The target was a polymerase nucleotidyl transferase domain-containing protein from a Candidatus Woesearchaeota archaeon.

Target sequence: MEHKLYIYEIVLNLLKAENHLRKIAKDLKINHMTIKRALDALVKENVLDVKEQGRNNIFTIKKTLEAQSIVLMAEAYKLMRLLKRHPELKQSISELKKLPTDLIVMFGSYAKGSETKDSDIDIFIETKDKKIREKAKLHSKFSIKIGDYEKENLLIKEIEKNHIILKGVESFYEKNNFFG

Starting antibody Fv, with VH and VL each numbered sequentially: VH: DVQLQESGPSLVKPSQTLSLTCSVTGDKITVDYWSWIRKFPGNRLEYMGYVAPGGPADYNPSLKSRISITRDTSKNQYYLDLNSVTTEDTATYYCANGDLDYWGQGTLVTVSA VL: DIVLTQSPATLSVTPGNSVSLSCRASQSIFEELHWYQQKSHESPRLLIKFIDESLSGIPSRFSGSGSGTDFTLSINSVETEDFGMYFCQQSLLKHQTFGGGTKLEIK

Predicted starting complex, target first:
């Protein structure tokens, strides 16, 4: 189980941009050969494509069903990482997920990993129902934003860049059109 | 009840640094965002920046080269330093909390020779 | 930056009449639009938050409406104490912005 978790870190790295072996290993601070074996396995499993560009092999996430499945798992793994760092949030997040909405996303410092004890916990909930904002106030530090998923909106652009999806991973990827 | 009070000089010469203090009572400055806003003679409001609960600050891009917002948690105060002022920096300066629902009374700072 | 454009810049009204003040955002700000009143020699006072949520103690003649990019502050039967400046403000992002203001003055 432990060895499979760095696979998700690799996928998350490549979701931000295509990358090559040496840089992925440096970004994740993981042994170069460990990363090579994982990348080779992901290419074999139809998740990654590889292209030679000069002396470097450049890896990208494919648009295959296998890639989509792994990406959904990598997004869910982000929540697992959050709960390890902040087990005190488990109850309030569990209650938040019970809201009658399809997409709930954490953003801001908690999604970036730069949070402090006193930081706000920024939550976006896709809904047209204004009553949801009050129902979502399940923790004193929650800062709730509600709205539609509008790709040109500056908040949505920030969320697409850095996020932890609490509910609706598939809906998020349908809306951002990453897999087309 | 949260209360905020600005203090500092009412007159600053061009090229000097404008330095203001906001004293906060009724809450600890470690639990919220704390803002500086200014109002120019033409009634235009400008959000200048904030200091976050953890201590980092972020600034209006138009001021980023000249502005510093800091805090002293032991005094429950936060500060504005605006470098290299000109007469265009003449304004009433307000401190406020992050949601902008608590404001100080404001202090007029005139920049003139 | 998110630009808020308020219109008109000045609104002259006879007490007892009703008025509407406009705020238009350069992009959708969801419900993150708030209204402030500032009278001479006073600090801004929050009247309405999140488009239409009045604060306690705000007279019922003040109401807000709108969505997305177009927002309105309505004052039914303006009273003499209502004259002053009105600002809209957005909180979609941590770096907030204000509209240019509408001056409400006696006709």
């Amino acid at each position: 189980m432990e060895h499979k978790l760095y696979i998700y870190e690799i996928v998350l790295n490549l979701l931000k941009a295509e990358n090559h072996l040496r840089k992925i290993a440096k970004d994740l601070k993981i042994n170069h050969m460990t990363i090579k074996r994982a990348l080779d396995a992901l290419v074999k499993e139809n998740v990654l494509d590889v292209k030679e560009q000069g002396r470097n092999n450049i890896f990208t996430i494919k648009k295959t069903l296998e890639a989509q499945s792994i990406v959904l798992m990598a997004e869910a793994y982000k929540l697992m990482r959050l709960l390890k760092r902040h087990p005190e949030l488990k109850q309030s997040i569990s209650e938040l997920k019970k809201l009658p909405t399809d997409l709930i996303v954490m953003f801001g410092s908690y999604a970036k990993g730069s949070e402090t004890k006193d930081s706000d916990i920024d939550i976006f909930i896709e809904t047209k129902d204004k009553k949801i904002r009050e129902k979502a106030k399940l923790h004193s530090k929650f800062s709730i934003k509600i709205g539609d998923y509008e790709k040109e909106n500056l908040l949505i652009k920030e969320i697409e860049k850095n996020h932890i999806i609490l509910k609706g991973v598939e809906s998020f990827y349908e809306k951002n059109n990453f897999f087309g | 009840d949260v209360q905020l009070q600005e203090s500092g000089p009412s007159l600053v010469k061009p090229s000097q640094t404008l330095s203001l203090t906001c004293s906060v009572t009724g809450d600890k400055i470690t639990v919220d965002y704390w803002s500086w806003i200014r109002k120019f003679p033409g009634n235009r409001l400008e959000y200048m920046g904030y200091v976050a609960p953890g201590g980092p600050a972020d600034y209006n891009p138009s001021l980023k080269s000249r502005i510093s917002i800091t805090r002293d948690t032991s005094k429950n105060q936060y500060y504005l330093d605006l470098n290299s002022v000109t007469t265009e920096d003449t304004a009433t300066y307000y401190c406020a909390n992050g949601d902008l629902d608590y404001w100080g009374q404001g202090t007029l700072v005139t920049v003139s020779a | 930056d998110i630009v808020l454009t308020q219109s008109p810049a000045t609104l002259s009204v006879t007490p007892g009449n009703s008025v509407s003040l406009s705020c238009r955002a350069s992009q959708s700000i969801f419900e993150e639009l708030h209204w402030y009143q500032q009278k001479s020699h006073e600090s801004p006072r929050l009247l309405i938050k999140f488009i239409d949520e009045s604060l306690s103690g705000i007279p019922s003649r003040f109401s807000g409406s709108g969505s997305g990019t177009d927002f309105t502050l309505s004052i039914n039967s303006v009273e003499t104490e209502d004259f002053g400046m009105y600002f809209c403000q957005q909180s979609l992002l941590k770096h907030q912005t204000f509209g240019g203001g509408t001056k409400l003055e006696i006709k």

All structures, and the effect of every replacement, were computed rather than measured.

The first design changed VH Thr30 to Tyr and VL Leu92 to Trp. The threonine had grazed target Asp118, while the leucine, in CDR-L3, had rested against target Leu155. Predicted affinity fell sharply, and the starting antibody remained the incumbent. No reliable binding mode emerged, so crowding by either larger ring was only a possibility.

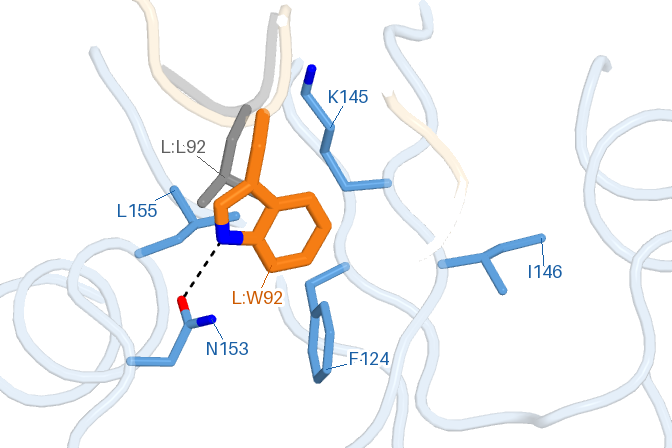
VL Leu92 to Trp near target Lys145 and Leu155, with the old side chain gray, the new one orange and target residues blue. Dashes in these pictures mark polar contacts in a single prediction; the text follows the consensus of the predictions, so the two can differ.

The second design changed VH Pro53 to Asn and VL Ser91 to Trp. The CDR-H2 proline had lain against target Asp118, and the serine had made a backbone hydrogen bond to target Lys145. A severe impairment was predicted. The complex could not be modelled with confidence; tryptophan may have been too bulky for a position so close to the target strand.

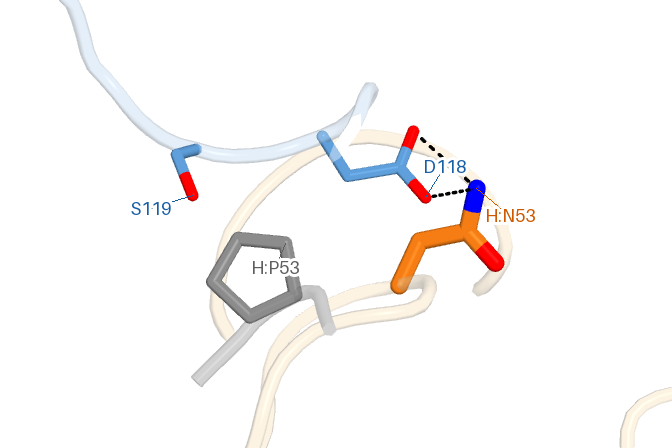
VH Pro53 to Asn beside target Asp118 and Ser119.

Next came VL Ser91 to Ala, at the same link to target Lys145, and VL Leu93 to Ser, where leucine had covered target Leu154 and Leu155. The changes seemed to hurt modelled binding badly, and the antibody's placement became uncertain. Since alanine can preserve a backbone bond, the loss of the hydrophobic leucine was the likelier cause.

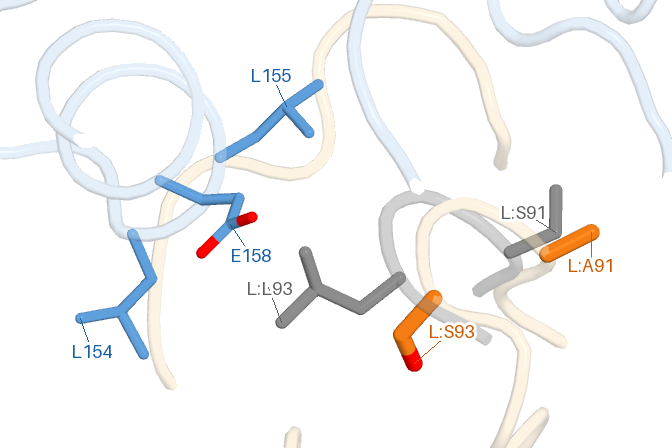
VL Leu93 to Ser and VL Ser91 to Ala, with target Leu154, Leu155 and Glu158.

The fourth design changed VL Gln27 to Val and VL Ser28 to Asn in CDR-L1. The glutamine had contacted target Leu154 and hydrogen-bonded to its backbone, while the serine had bonded to target Glu150 and Asn153. The pair greatly weakened predicted binding. Asparagine kept the serine's bonds, but valine, short and nonpolar, only brushed Leu154, which suggested that the glutamine's reach mattered. Target Arg133 also exchanged its salt-bridge partner, VL Glu53, for VL Glu32.

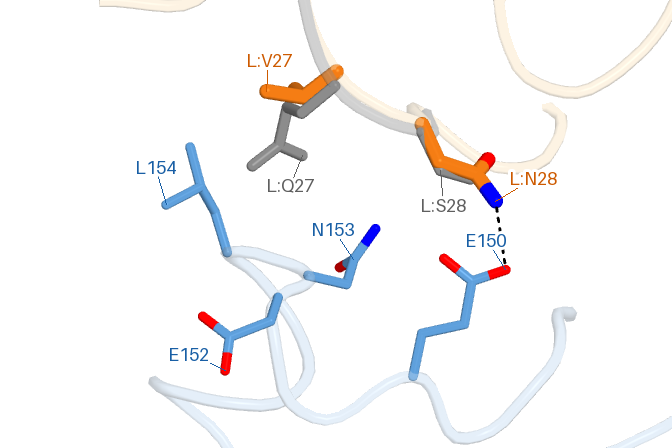
VL Gln27 to Val and VL Ser28 to Asn, with target Glu150, Asn153 and Leu154.

The fifth design changed VL Leu92 to Val and VL Leu93 to Arg, altering both residues that met target Leu155. Computed affinity dropped steeply, and no dependable complex was obtained. A shorter side chain next to a charged one plausibly made a poor partner for this nonpolar patch.

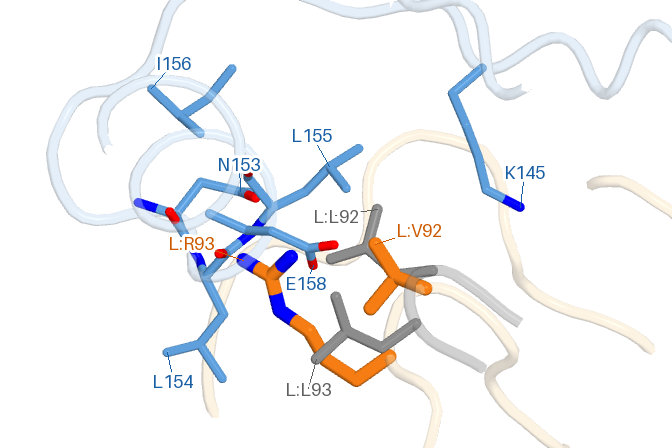
VL Leu92 to Val and VL Leu93 to Arg, superimposed on the incumbent's pose near target Leu154 and Leu155.

VL Gln27 to Tyr and VL Leu93 to Pro then replaced the residues that had shared target Leu154. The probable result was a large impairment. The interface was left unresolved, although proline could have both distorted CDR-L3 and withdrawn hydrophobic surface.

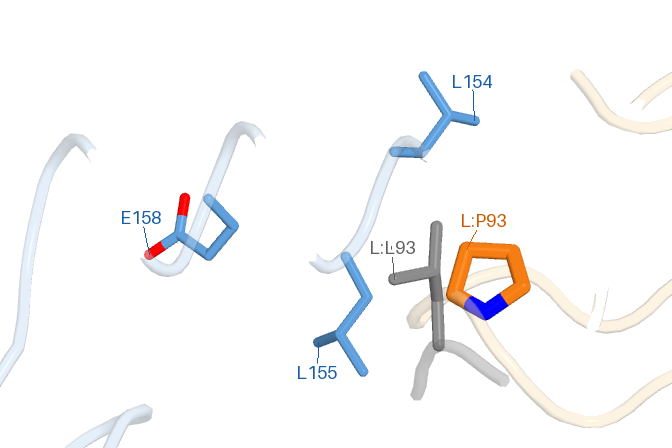
VL Leu93 to Pro near target Leu154, Leu155 and Glu158.

The seventh design paired VL Asp52 to Asn, at a CDR-L2 salt bridge with target Lys130, with VL Leu92 to Phe, opposite target Leu155. This appeared very harmful to predicted binding and gave no trustworthy arrangement. Either the neutralized charge or the rigid ring could have been responsible.

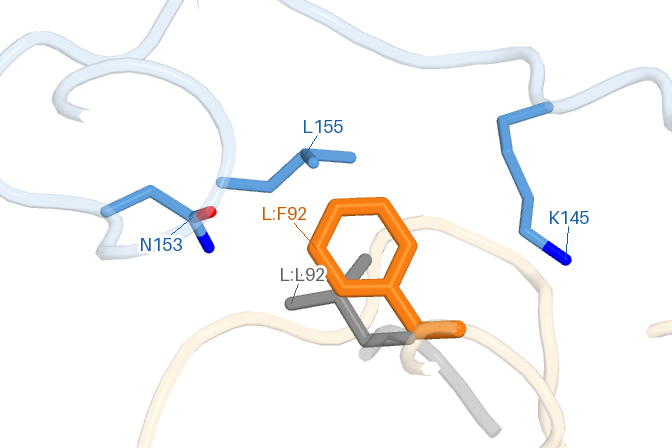
VL Leu92 to Phe with target Lys145, Asn153 and Leu155.

The eighth design changed VH Tyr33 to Ile and VL Asp52 to Tyr. The CDR-H1 tyrosine had leaned on target Asp120, and the aspartate had paired with target Lys130. Binding was predicted to weaken drastically, with no well-defined orientation. Removal of the acid was shared with the preceding design, hinting that Lys130 favored a negative partner.

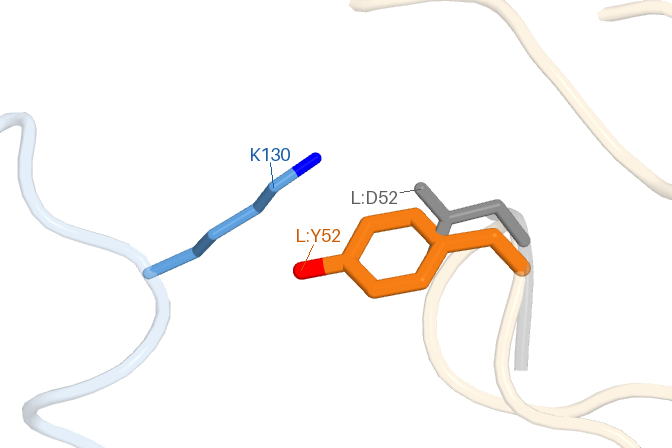
VL Asp52 to Tyr beside target Lys130.

VL Phe30 to Asn was combined with VL Leu92 to Met, again facing target Leu155. The phenylalanine had nestled among target Phe124, Ile146, Gly147, Asp148, Glu150, Asn153, Leu155 and Ile156. Modelled affinity suffered heavily, and the antibody found no convincing position. A small polar amide was presumably unable to fill that partly hydrophobic pocket.

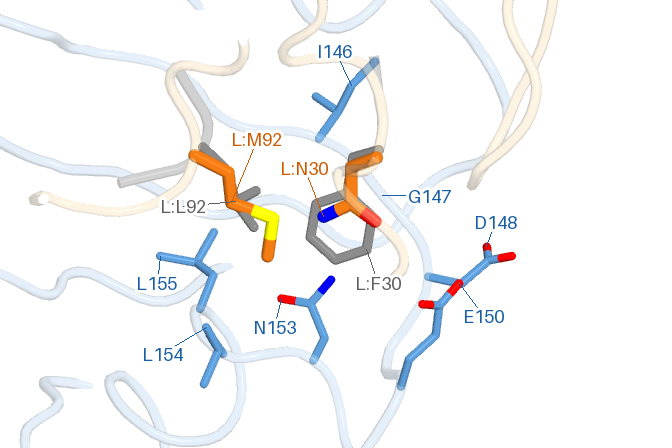
VL Phe30 to Asn and VL Leu92 to Met, overlaid on the incumbent's pose near target Ile146, Asn153 and Leu155.

The tenth design changed VH Gly54 to Asn, where glycine had just reached target Thr116, and VL Gln27 to Met, at the bond to target Leu154. A major impairment was expected from the prediction, which offered no reliable contacts to explain it. Methionine matched glutamine's length but lacked its amide, and losing glycine may have strained CDR-H2.

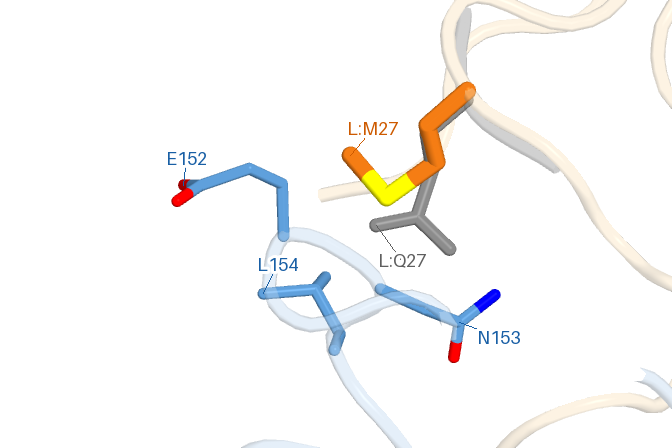
VL Gln27 to Met with target Glu152, Asn153 and Leu154.

The eleventh design changed VL Gln27 to Thr, opposite target Leu154, and VL Lys94 to Asn, where lysine had formed salt bridges with target Asp120 and Asp122. The changes seemed to hurt predicted binding considerably. Threonine still touched Leu154 but lost the hydrogen bond, and asparagine made no lasting contact. VH Tyr33 gained a bond to target Asp120, while VH Pro53 left target Asp118 and VL Phe30 left target Ile146. Depriving the aspartates of a positive partner was one likely cost.

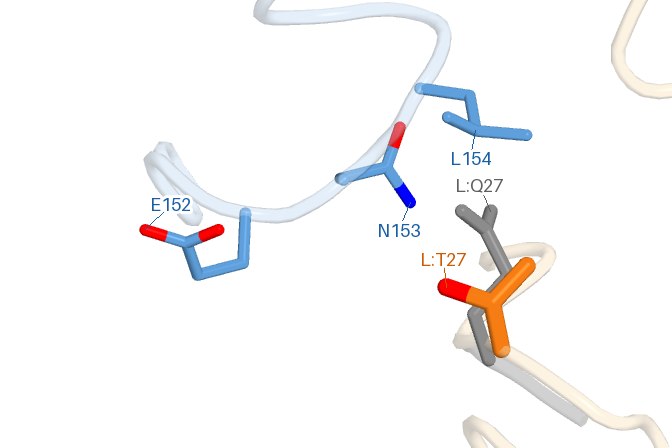
VL Gln27 to Thr with target Glu152, Asn153 and Leu154.

The twelfth design changed VH Gly98 to Lys and VH Asp101 to Thr in CDR-H3, where neither residue had engaged the target consistently. Predicted binding strengthened, and both replacements passed into a new incumbent. The lysine formed a salt bridge with target Asp120, whose backbone now also bonded to VH Tyr33; the threonine remained out of contact. Better charge complementarity with the acidic loop was the probable reason, though the replacements were not tested apart.

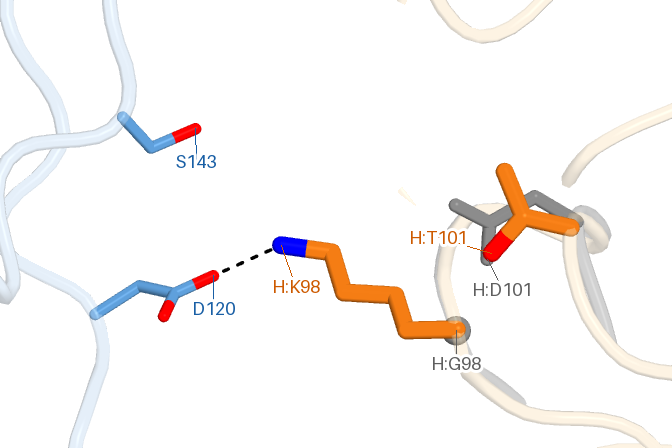
VH Gly98 to Lys and VH Asp101 to Thr, with target Asp120 and Ser143.

On that background came VH Tyr33 to Arg and VL Phe50 to Leu. The tyrosine had rested on target Asp120 and bonded to its backbone; the phenylalanine had lain against target Arg133 and made a backbone bond to target Lys130. Computed affinity stayed about the same, and the incumbent was retained. Leucine preserved those contacts, suggesting that an aromatic ring was dispensable there. Arginine scarcely reached Asp120, and VH Asp32 came close to that like charge, yet the design showed no clear net cost.

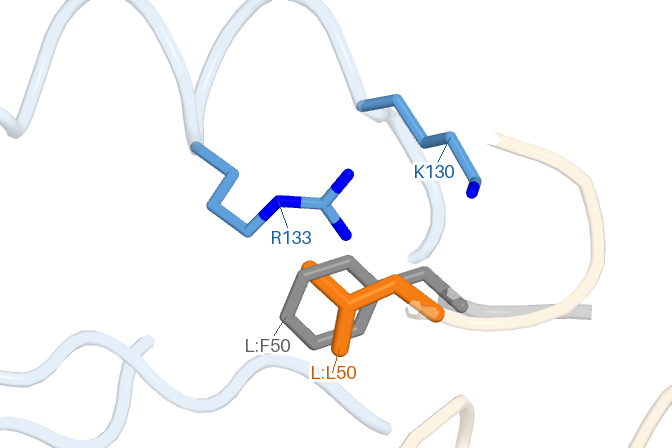
VL Phe50 to Leu with target Lys130 and Arg133.

The fourteenth design changed VH Asp99 to Lys, at a position without persistent contact, and VL Glu31 to Gln, where glutamate had paired with target Arg133 and touched target Ile146. The prediction indicated an improvement, and this design became the incumbent. Glutamine gave up the salt bridge but kept Ile146, and it lay along target Lys130 and hydrogen-bonded to it. The new lysine made no stable contact, and VL Lys94 now sat near the similarly charged target Lys112. The gain could have come from the glutamine's fit or from a more positive CDR-H3 acting at a distance.

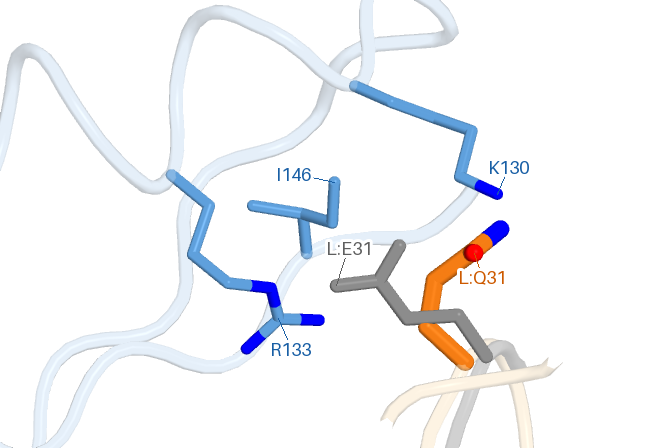
VL Glu31 to Gln with target Lys130, Arg133 and Ile146.

VL Ile29 to Tyr and VL Phe30 to His followed. The isoleucine had skimmed target Asn153, while the phenylalanine had occupied the pocket by target Phe124, Leu155 and Ile156. These changes appeared to hurt modelled binding severely, leaving no credible complex. Histidine, like asparagine before it, was perhaps too polar for the pocket, although tyrosine could also have disturbed the loop.

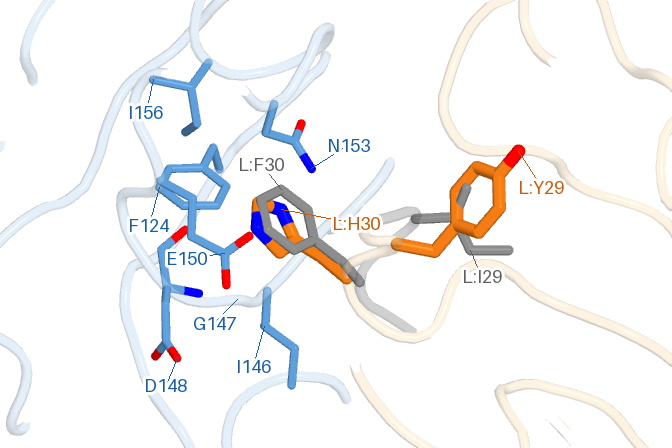
VL Ile29 to Tyr and VL Phe30 to His, with target Phe124, Asn153 and Ile156.

The sixteenth design changed VH Pro53 to Ser, against target Asp118, and VL Leu92 to Ser, against target Leu155. Predicted binding weakened greatly. VH Ser53 and the backbone of VH Gly54 gained hydrogen bonds to Asp118, but VL Ser92 made only glancing contact with target Lys145 and Leu155. VL Gln31 lost its bond to target Lys130, and VL Lys94 was no longer close to target Lys112. The new polar bonds apparently did not repay the lost packing.

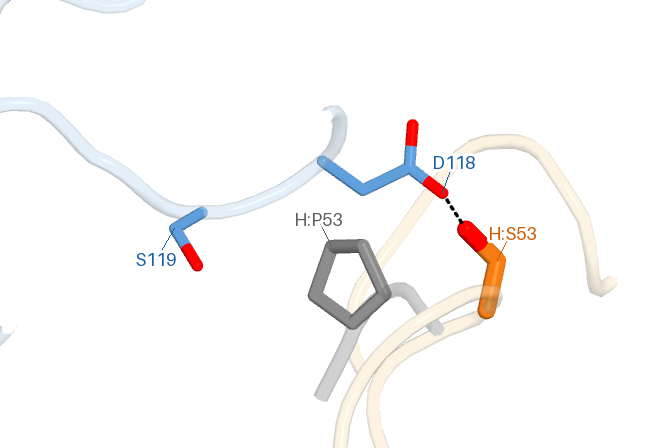
VH Pro53 to Ser beside target Asp118 and Ser119.

The best design overall was therefore the fourteenth, which carried VH Gly98 to Lys, VH Asp99 to Lys, VH Asp101 to Thr and VL Glu31 to Gln. Its interface was modelled confidently, and its predicted binding far exceeded that of the starting antibody.

Final sequence: VH: DVQLQESGPSLVKPSQTLSLTCSVTGDKITVDYWSWIRKFPGNRLEYMGYVAPGGPADYNPSLKSRISITRDTSKNQYYLDLNSVTTEDTATYYCANKKLTYWGQGTLVTVSA VL: DIVLTQSPATLSVTPGNSVSLSCRASQSIFQELHWYQQKSHESPRLLIKFIDESLSGIPSRFSGSGSGTDFTLSINSVETEDFGMYFCQQSLLKHQTFGGGTKLEIK

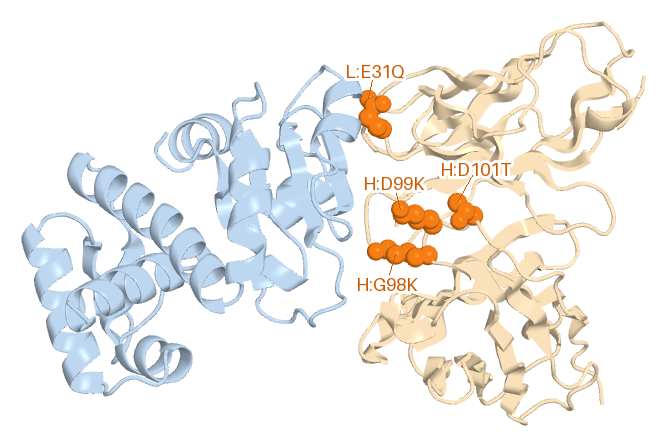
The final complex, with the target pale blue, the binder pale orange and side chains that differ from the start as orange spheres.

Although replacements were always paired, so that no position was isolated, the predictions favored a conserved hydrophobic center: VL Phe30 in the pocket by target Phe124 and Ile156, and VL Leu92 and Leu93 against target Leu155 and, for the latter, Leu154. Around it they favored VL Gln27 at target Leu154, hydrogen bonds from VL position 28 to target Glu150 and Asn153, and VL Ser91 and Glu32 at target Lys145. Target Lys130 was best served by an acid at VL position 52 and a neutral amide at VL position 31, and target Asp120 by a lysine at VH position 98 in a less acidic CDR-H3. VH position 33 and VL position 50 appeared more tolerant. The predictions argued against polar residues in the center, against even hydrophobic substitutes for VL Leu92, and against removing the charged partners of target Lys130 and Asp120.